# Side-chain swaps in an antibody Fv against antibiotic biosynthesis monooxygenase

The target was antibiotic biosynthesis monooxygenase: MQVSEKCRGFTQLIEFQINPQQQDALVAALSTQSERLAEGHDGFLSASVQVSEDGRRVLNYLQWQSRADGEAAFKFFEQRGEDFWTLIRAHQATVVTFGSFQVLQSFERSHDNALHCRLNG

The starting Fv, numbered sequentially along each chain, was: VH: EVQLVQSGAEVKKPGESLKISCKGSGYTFTKYLIGWVRQMPGKGLEWMGMIDPENSNPYYSEKFKVQVTISADKSISTAYLQWSSLKASDTAMYYCARDSGPKSDAFDYWGQGTLVTVSS VL: DIVMTQTPLSLSVTPGQPASISCRSSQSFEFEFLLRFLHWYLQKPGQSPQLLIYEVSKRFSGVPDRFSGSGSGTDFTLKISRVEAEDVGVYYCMQSMFGNSTFGQGTKVEIK

The two are predicted to dock like this:
């Protein structure tokens, strides 16, 4: 495994507590939002929607070129009545973590077995 | 005029059950959430939870979620706060308040309060 | 839980003088849209709480313009430009983000 040059970016982590009965609907809603971000927001880099093995937590792990890109995306959904709080209430979710991080380093394996970094520092 | 009218003061013994009420008038009851706030004697305000009267879905503070039950009956525009077994430490003033909506959750109108006294 | 810390806890003011109350959050209101979840209430002696300021800086209906709110990030302030006798009571800040609301401890304002 090869260590690449430093990459920088902005990570947003949102963790929801949720009843297992609501899990699939929340995941679908988050996935739909991620698809729309990928189609229409240049500063969106990636999203990973994850569920805990007991089905009671959902993690939305978002990566952006900058904080401003993340803020623009939240405002975009707000203007459509699809904001974060509407999502939470529709699925009876509770946010247990809402955090922002500057990316200092990241590593991923490519098809050629080399590490790549897609974020600008 | 928006009004929230709560049931009267209660004097109870430890171990007894209790259900207090909050009746809304002057607005469309099902369009707003109703929150419950505790104020222990000489202390500040504590958010207990709230309820969506349209679908009867409650939301609880972690501190209170096993201690009380929040419910509503939209047919009579009334929300409820209920204990199955009261403790002396439940002695407090309990307020209901109307929540302005999910985009702000400000309590814009408040009930008069219900004093609950639990003594051995 | 998000902790809201108010200072001072007690304030004694001569009528006509300004007053300032601080509220600090354990969680940053990182984005501008989160500012809509910071509110101020007044509980006058023997009364229920009443909404004073919502969304950091918006005065609720009937609230005099001597009351103003401001802040961002973790630090928020309620100001009374000229305190009057009717302003006596306990002031609370509240956060309502993420579906779990919490109040500050309260600031008692008295006339001296």
């Amino acid at each position: 495994m090869q260590v690449s040059e430093k990459c920088r970016g902005f990570t947003q982590l949102i963790e929801f507590q949720i009843n297992p009965q609501q899990q699939d609907a929340l995941v679908a809603a988050l996935s739909t939002q991620s698809e729309r971000l990928a189609e229409g927001h240049d500063g969106f880099l990636s999203a990973s929607v994850q569920v805990s093995e007991d089905g009671r937590r959902v993690l939305n792990y978002l990566q952006w070129q900058s904080r401003a890109d993340g803020e623009a995306a939240f405002k975009f959904f707000e203007q459509r009545g699809e904001d974060f709080w509407t999502l939470i209430r529709a699925h009876q979710a509770t946010v247990v973590t809402f955090g922002s991080f500057q990316v200092l380093q990241s590593f991923e394996r490519s098809h050629d077995n080399a590490l790549h970094c897609r974020l600008n520092g | 005029e928006v009004q929230l009218v709560q049931s009267g003061a209660e004097v109870k013994k430890p171990g007894e059950s209790l259900k207090i009420s909050c009746k809304g008038s002057g607005y469309t009851f099902t369009k707003y959430l109703i929150g419950w706030v505790r104020q222990m004697p000489g202390k500040g305000l504590e958010w207990m939870g709230m309820i969506d009267p349209e679908n009867s879905n409650p939301y609880y503070s972690e501190k209170f979620k096993v201690q009380v039950t929040i419910s509503a009956d939209k047919s009579i525009s009334t929300a409820y706060l209920q204990w199955s077994s009261l403790k002396a430490s439940d002695t407090a003033m309990y307020y209901c308040a109307r929540d302005s909506g999910p985009k702000s959750d400000a309590f814009d109108y408040w009930g008069q309060g219900t004093l609950v006294t639990v003594s051995s | 839980d998000i902790v809201m810390t108010q200072t001072p806890l007690s304030l004694s003011v001569t009528p006509g003088q300004p007053a300032s109350i601080s509220c600090r959050s354990s969680q940053s209101f990182e984005f501008e849209f989160l500012l809509r979840f910071l509110h101020w209430y007044l509980q006058k002696p023997g009364q229920s709480p009443q909404l004073l300021i919502y969304e950091v800086s918006k005065r609720f209906s009937g609230v005099p313009d001597r009351f103003s709110g401001s802040g961002s990030g973790t630090d928020f302030t309620l100001k009374i430009s000229r305190v009057e006798a009717e302003d006596v009571g306990v002031y609370y800040c509240m956060q309502s983000m993420f579906g779990n609301s919490t109040f500050g401890q309260g600031t008692k304002v008295e006339i001296k």

All structures and binding effects described here were predicted by computation rather than measured in a laboratory.

## 1. Heavy L33W

Heavy L33, in CDR-H1, rested against target R89. In summary, L33W was a predicted improvement, and this variant became the current lead.

The tryptophan kept that contact, probably offering the arginine a broader surface. Heavy M50 also reached target R89, heavy P102 met target W85, and heavy Y59 hydrogen-bonded to the backbone of target A93.

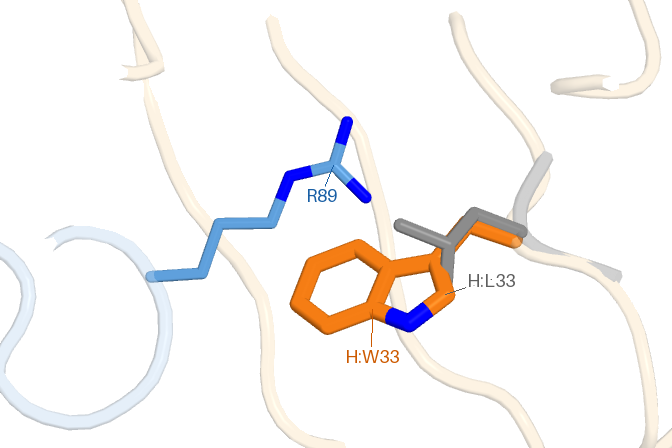
Heavy L33W beside target R89, with the old side chain gray, the new one orange and the target blue. The close-ups each come from a single predicted structure, whose polar contacts are dashed; the text goes by what most predictions agree on, which may be fewer bonds.

## 2. Heavy P58I

Heavy P58, in CDR-H2, hydrogen-bonded through its backbone to target Q92. Once P58I was made, the antibody was predicted to grip about as tightly as the current lead, which stayed in place.

Isoleucine preserved the bond while other contacts rearranged. A backbone interaction plausibly depended little on the side chain.

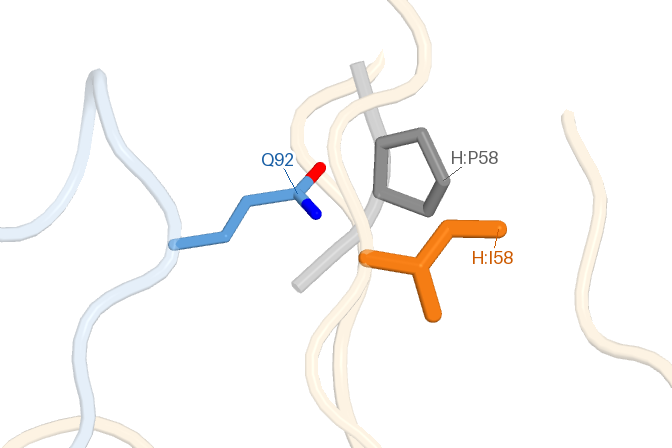
Heavy P58I beside target Q92.

## 3. Light E30D

Light E30, in CDR-L1, touched target F98 and hydrogen-bonded to target S100, while its backbone bonded to target R67. When modeled, E30D appeared to impair binding, so it was dropped.

Of those contacts, only the backbone bond survived. Aspartate kept the charge but, being one carbon shorter, probably could not reach the other partners.

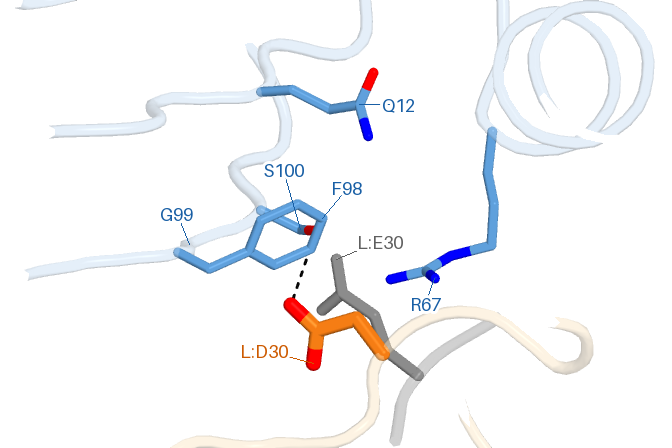
Light E30D with target R67, F98 and S100.

## 4. Heavy P58Y

This variant placed tyrosine at heavy P58, whose backbone bonded to target Q92. Predicted binding after P58Y was about the same, and proline stayed.

The backbone bond again persisted, with gains and losses elsewhere. As with isoleucine, the side chain seemed to matter little.

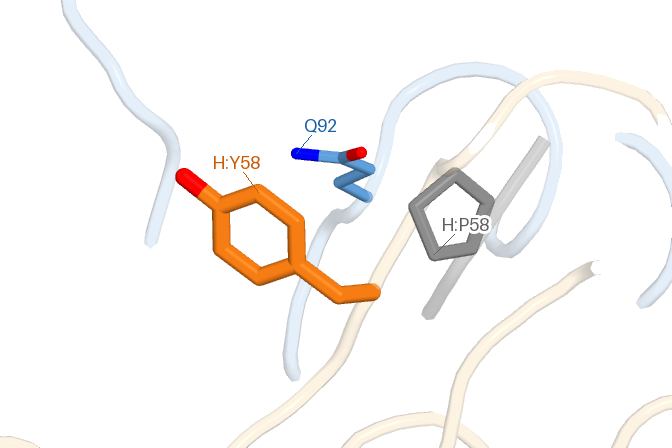
Heavy P58Y beside target Q92.

## 5. Heavy D105K

Heavy D105, in CDR-H3, formed a salt bridge with target R89 and both touched and hydrogen-bonded to target W85. The prediction for D105K amounted to a neutral change, and it was not kept.

Lysine still touched target W85 but put a positive charge near R89. New links from heavy Y59 to target T94 and from light E30 to target R67 may have offset the cost.

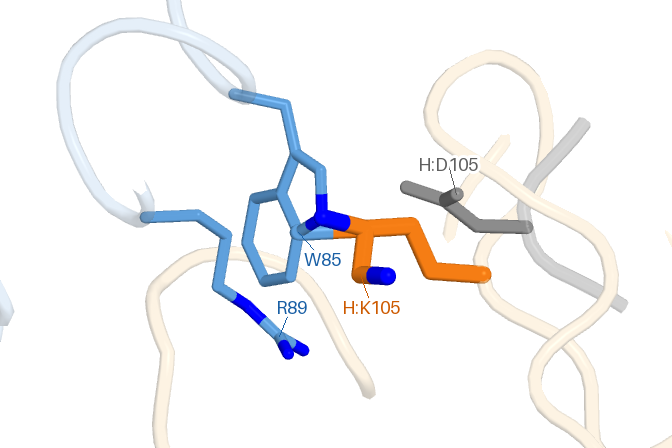
Heavy D105K with target W85 and R89.

## 6. Light F98P

Light F98, in CDR-L3, lay against target F84, I88, V95 and F98. With F98P in place, the antibody was predicted to grip far more tightly, making this variant the current lead.

The pose shifted. Proline nestled against target W85, I88, R89 and V95, forming a backbone-to-backbone hydrogen bond with V95, while light I2 and F29 reached target F98. The compact, rigid ring probably let the loop settle against the target strand.

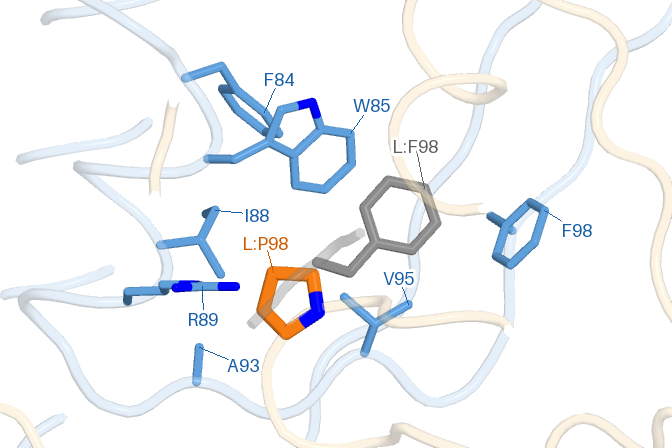
Light F98P with target F84, W85, I88, R89, V95 and F98.

## 7. Light Q27T

Light Q27, in CDR-L1, hydrogen-bonded to the backbone of target V96 and F98 and touched target T97 and F98. The modeled Q27T swap appeared to weaken binding, so glutamine stayed.

Threonine retained only the contact with target F98. Although polar, it was probably too short to bond to the strand's backbone.

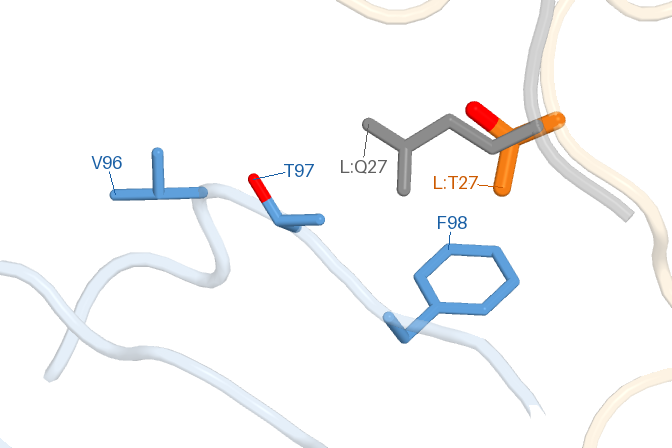
Light Q27T with target V96, T97 and F98.

## 8. Light M97L

Light M97, in CDR-L3, contacted target W85, V95 and F98. Computed binding after M97L was essentially unchanged, and the current lead stood.

Leucine lost target W85 but held V95 and F98, suggesting that a similar hydrophobic side chain covered this strand adequately.

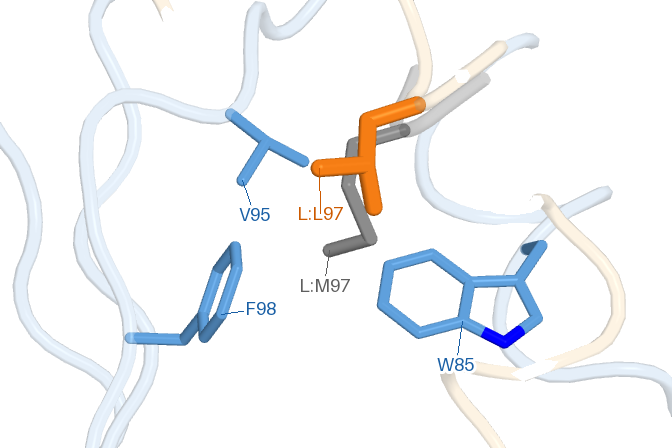
Light M97L with target W85, V95 and F98.

## 9. Heavy D99L

Heavy D99, in CDR-H3, formed a salt bridge with target R89. Overall, D99L was predicted to be neutral and was not carried forward.

Leucine only grazed the arginine, which gained a hydrogen bond from the backbone of light S96. That bond may have compensated, or the salt bridge may have contributed little.

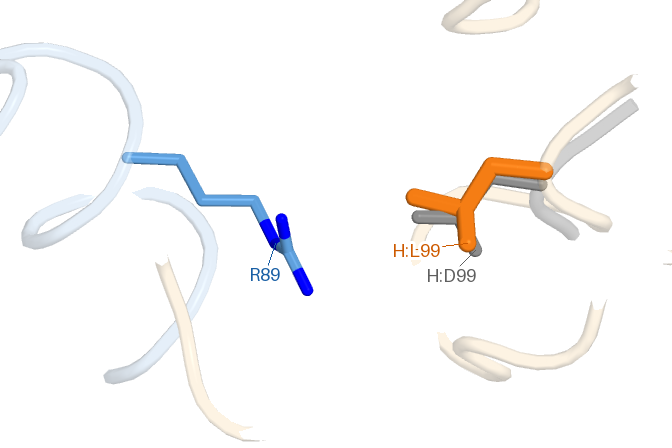
Heavy D99L beside target R89.

## 10. Heavy N57M

Heavy N57, in CDR-H2, leaned on target Q92. Once N57M was made, the expected grip roughly matched that of the current lead, which was retained.

Methionine touched both target A90 and Q92, and light E30 gained a hydrogen bond to target S100. These additions did not explain the flat result.

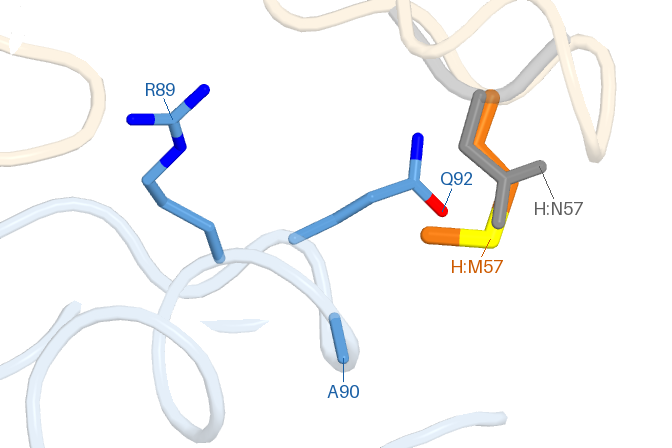
Heavy N57M with target R89, A90 and Q92.

## 11. Light S28F and light E32N

In CDR-L1, light S28 brushed target F98, while light E32 bonded through its backbone to target E71 despite their like charges. Modeled together, S28F and E32N appeared to impair binding, and neither was kept.

Phenylalanine still scarcely reached target F98, while asparagine kept the backbone bond and settled against target E71. Losses elsewhere, including the salt bridge from light R36 to target E78, may have outweighed any relief of repulsion. Neither swap could be blamed individually.

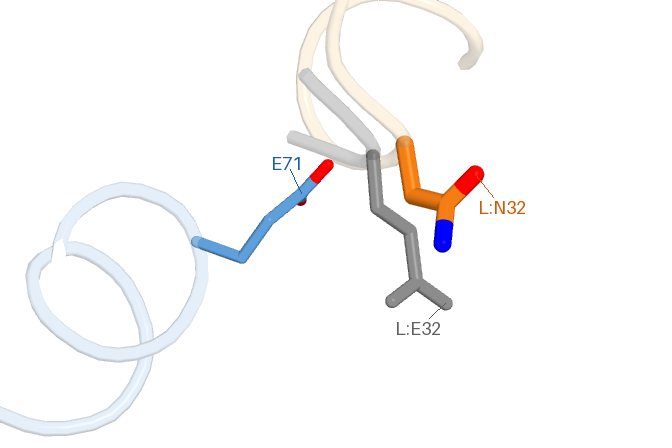
Light E32N beside target E71.

## 12. Light F31R

Light F31, in CDR-L1, sat against target Q12, R67 and E71. Predicted binding after F31R was far weaker, and the swap was discarded.

Arginine touched target F10, R67 and E71, gaining a salt bridge to E71 and a hydrogen bond to target S100. However, it brought positive charge close to target R67, and light E30 and E32 lost their backbone bonds to the target. Repulsion and a disturbed loop probably cost more than the new bonds supplied.

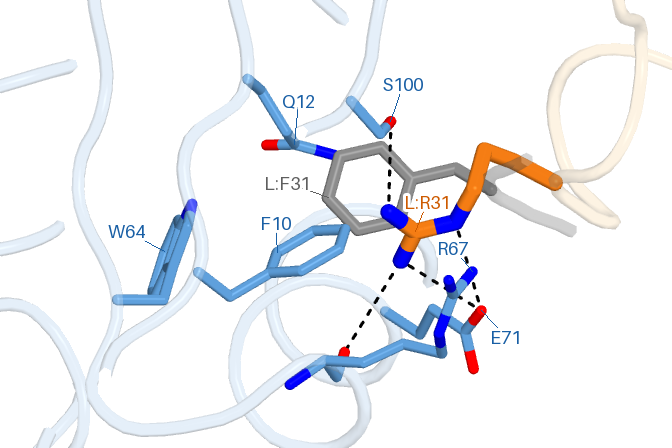
Light F31R with target F10, Q12, R67, E71 and S100.

## 13. Heavy P58I and light F31M

Heavy P58 bonded through its backbone to target Q92, and light F31 touched target Q12, R67 and E71. Together, P58I and F31M were a predicted improvement, and both entered the current lead.

Isoleucine kept the backbone bond, and neighboring heavy N57 gained a hydrogen bond to the backbone of target A90. Methionine lay against target F10, R67, G70 and E71, where a flexible, uncharged chain may have fitted well. P58I alone had been neutral, but that was before the pose shifted, so the credit remained with the pair.

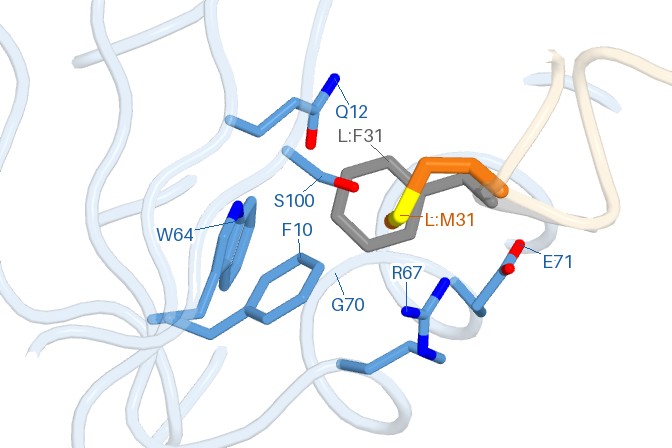
Light F31M with target F10, R67, G70 and E71.

## 14. Light S28V and light E32L

Light S28 still skimmed target F98, and light E32 held its backbone bond to the like-charged target E71. Once S28V and E32L were made, the antibody was predicted to grip more loosely than the current lead, so both were dropped.

Valine made only marginal contact, while leucine kept the bond and touched target E71. Despite some gains elsewhere, light E30 lost its backbone bond to target R67, and light F33 lost its hold on target E71. The pair may have unsettled the loop along this helix.

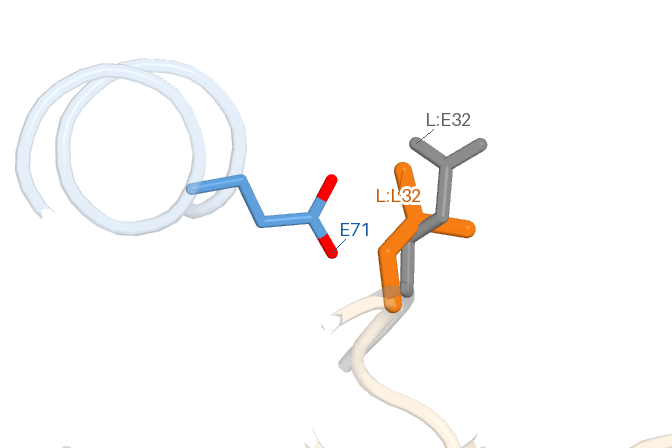
Light E32L beside target E71.

## 15. Heavy K31E

Heavy K31, in CDR-H1, had no consistent contact with the target. In the model, K31E appeared to leave binding unaffected, and lysine stayed.

Glutamate found no lasting partner either, so the position was probably too remote for its charge to matter.

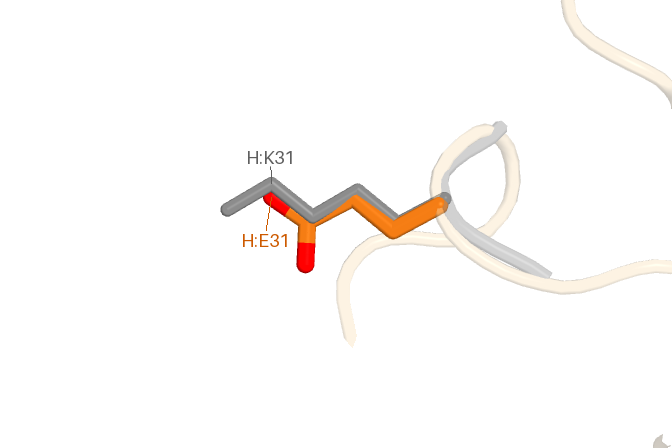
Heavy K31E, with no target residue close enough to be drawn.

## The final lead

The best design carried heavy L33W and P58I with light F31M and F98P, and was predicted to bind far better than the start, with a confidently modeled interface.

Its sequence was: VH: EVQLVQSGAEVKKPGESLKISCKGSGYTFTKYWIGWVRQMPGKGLEWMGMIDPENSNIYYSEKFKVQVTISADKSISTAYLQWSSLKASDTAMYYCARDSGPKSDAFDYWGQGTLVTVSS VL: DIVMTQTPLSLSVTPGQPASISCRSSQSFEMEFLLRFLHWYLQKPGQSPQLLIYEVSKRFSGVPDRFSGSGSGTDFTLKISRVEAEDVGVYYCMQSMPGNSTFGQGTKVEIK

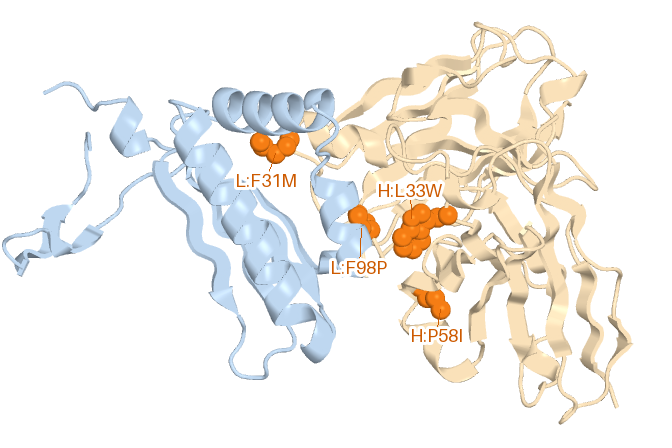
The final complex, with the target pale blue, the antibody pale orange and the side chains that differ from the start as orange spheres.

## What this target wants from a binder

The predictions favored compact proline at light 98, against target W85, I88, R89 and V95, and broad tryptophan at heavy 33, against target R89. At light 31 they favored an uncharged, hydrophobic side chain, with methionine doing best when paired with isoleucine at heavy 58. Glutamine at light 27 and glutamate at light 30 were preferred to shorter polar residues. Light F33, L34 and F37 covered target W85, and heavy Y59 lay along target R89, Q92 and A93, although these positions were never varied.

The models tolerated the single swaps tried at heavy 31, 57, 58, 99 and 105 and at light 97, even those removing a salt bridge. They argued against arginine at light 31, shortening light 27 or 30, and the paired swaps at light 28 and 32. More broadly, they favored preserving the backbone bonds from CDR-L1 to target R67 and E71.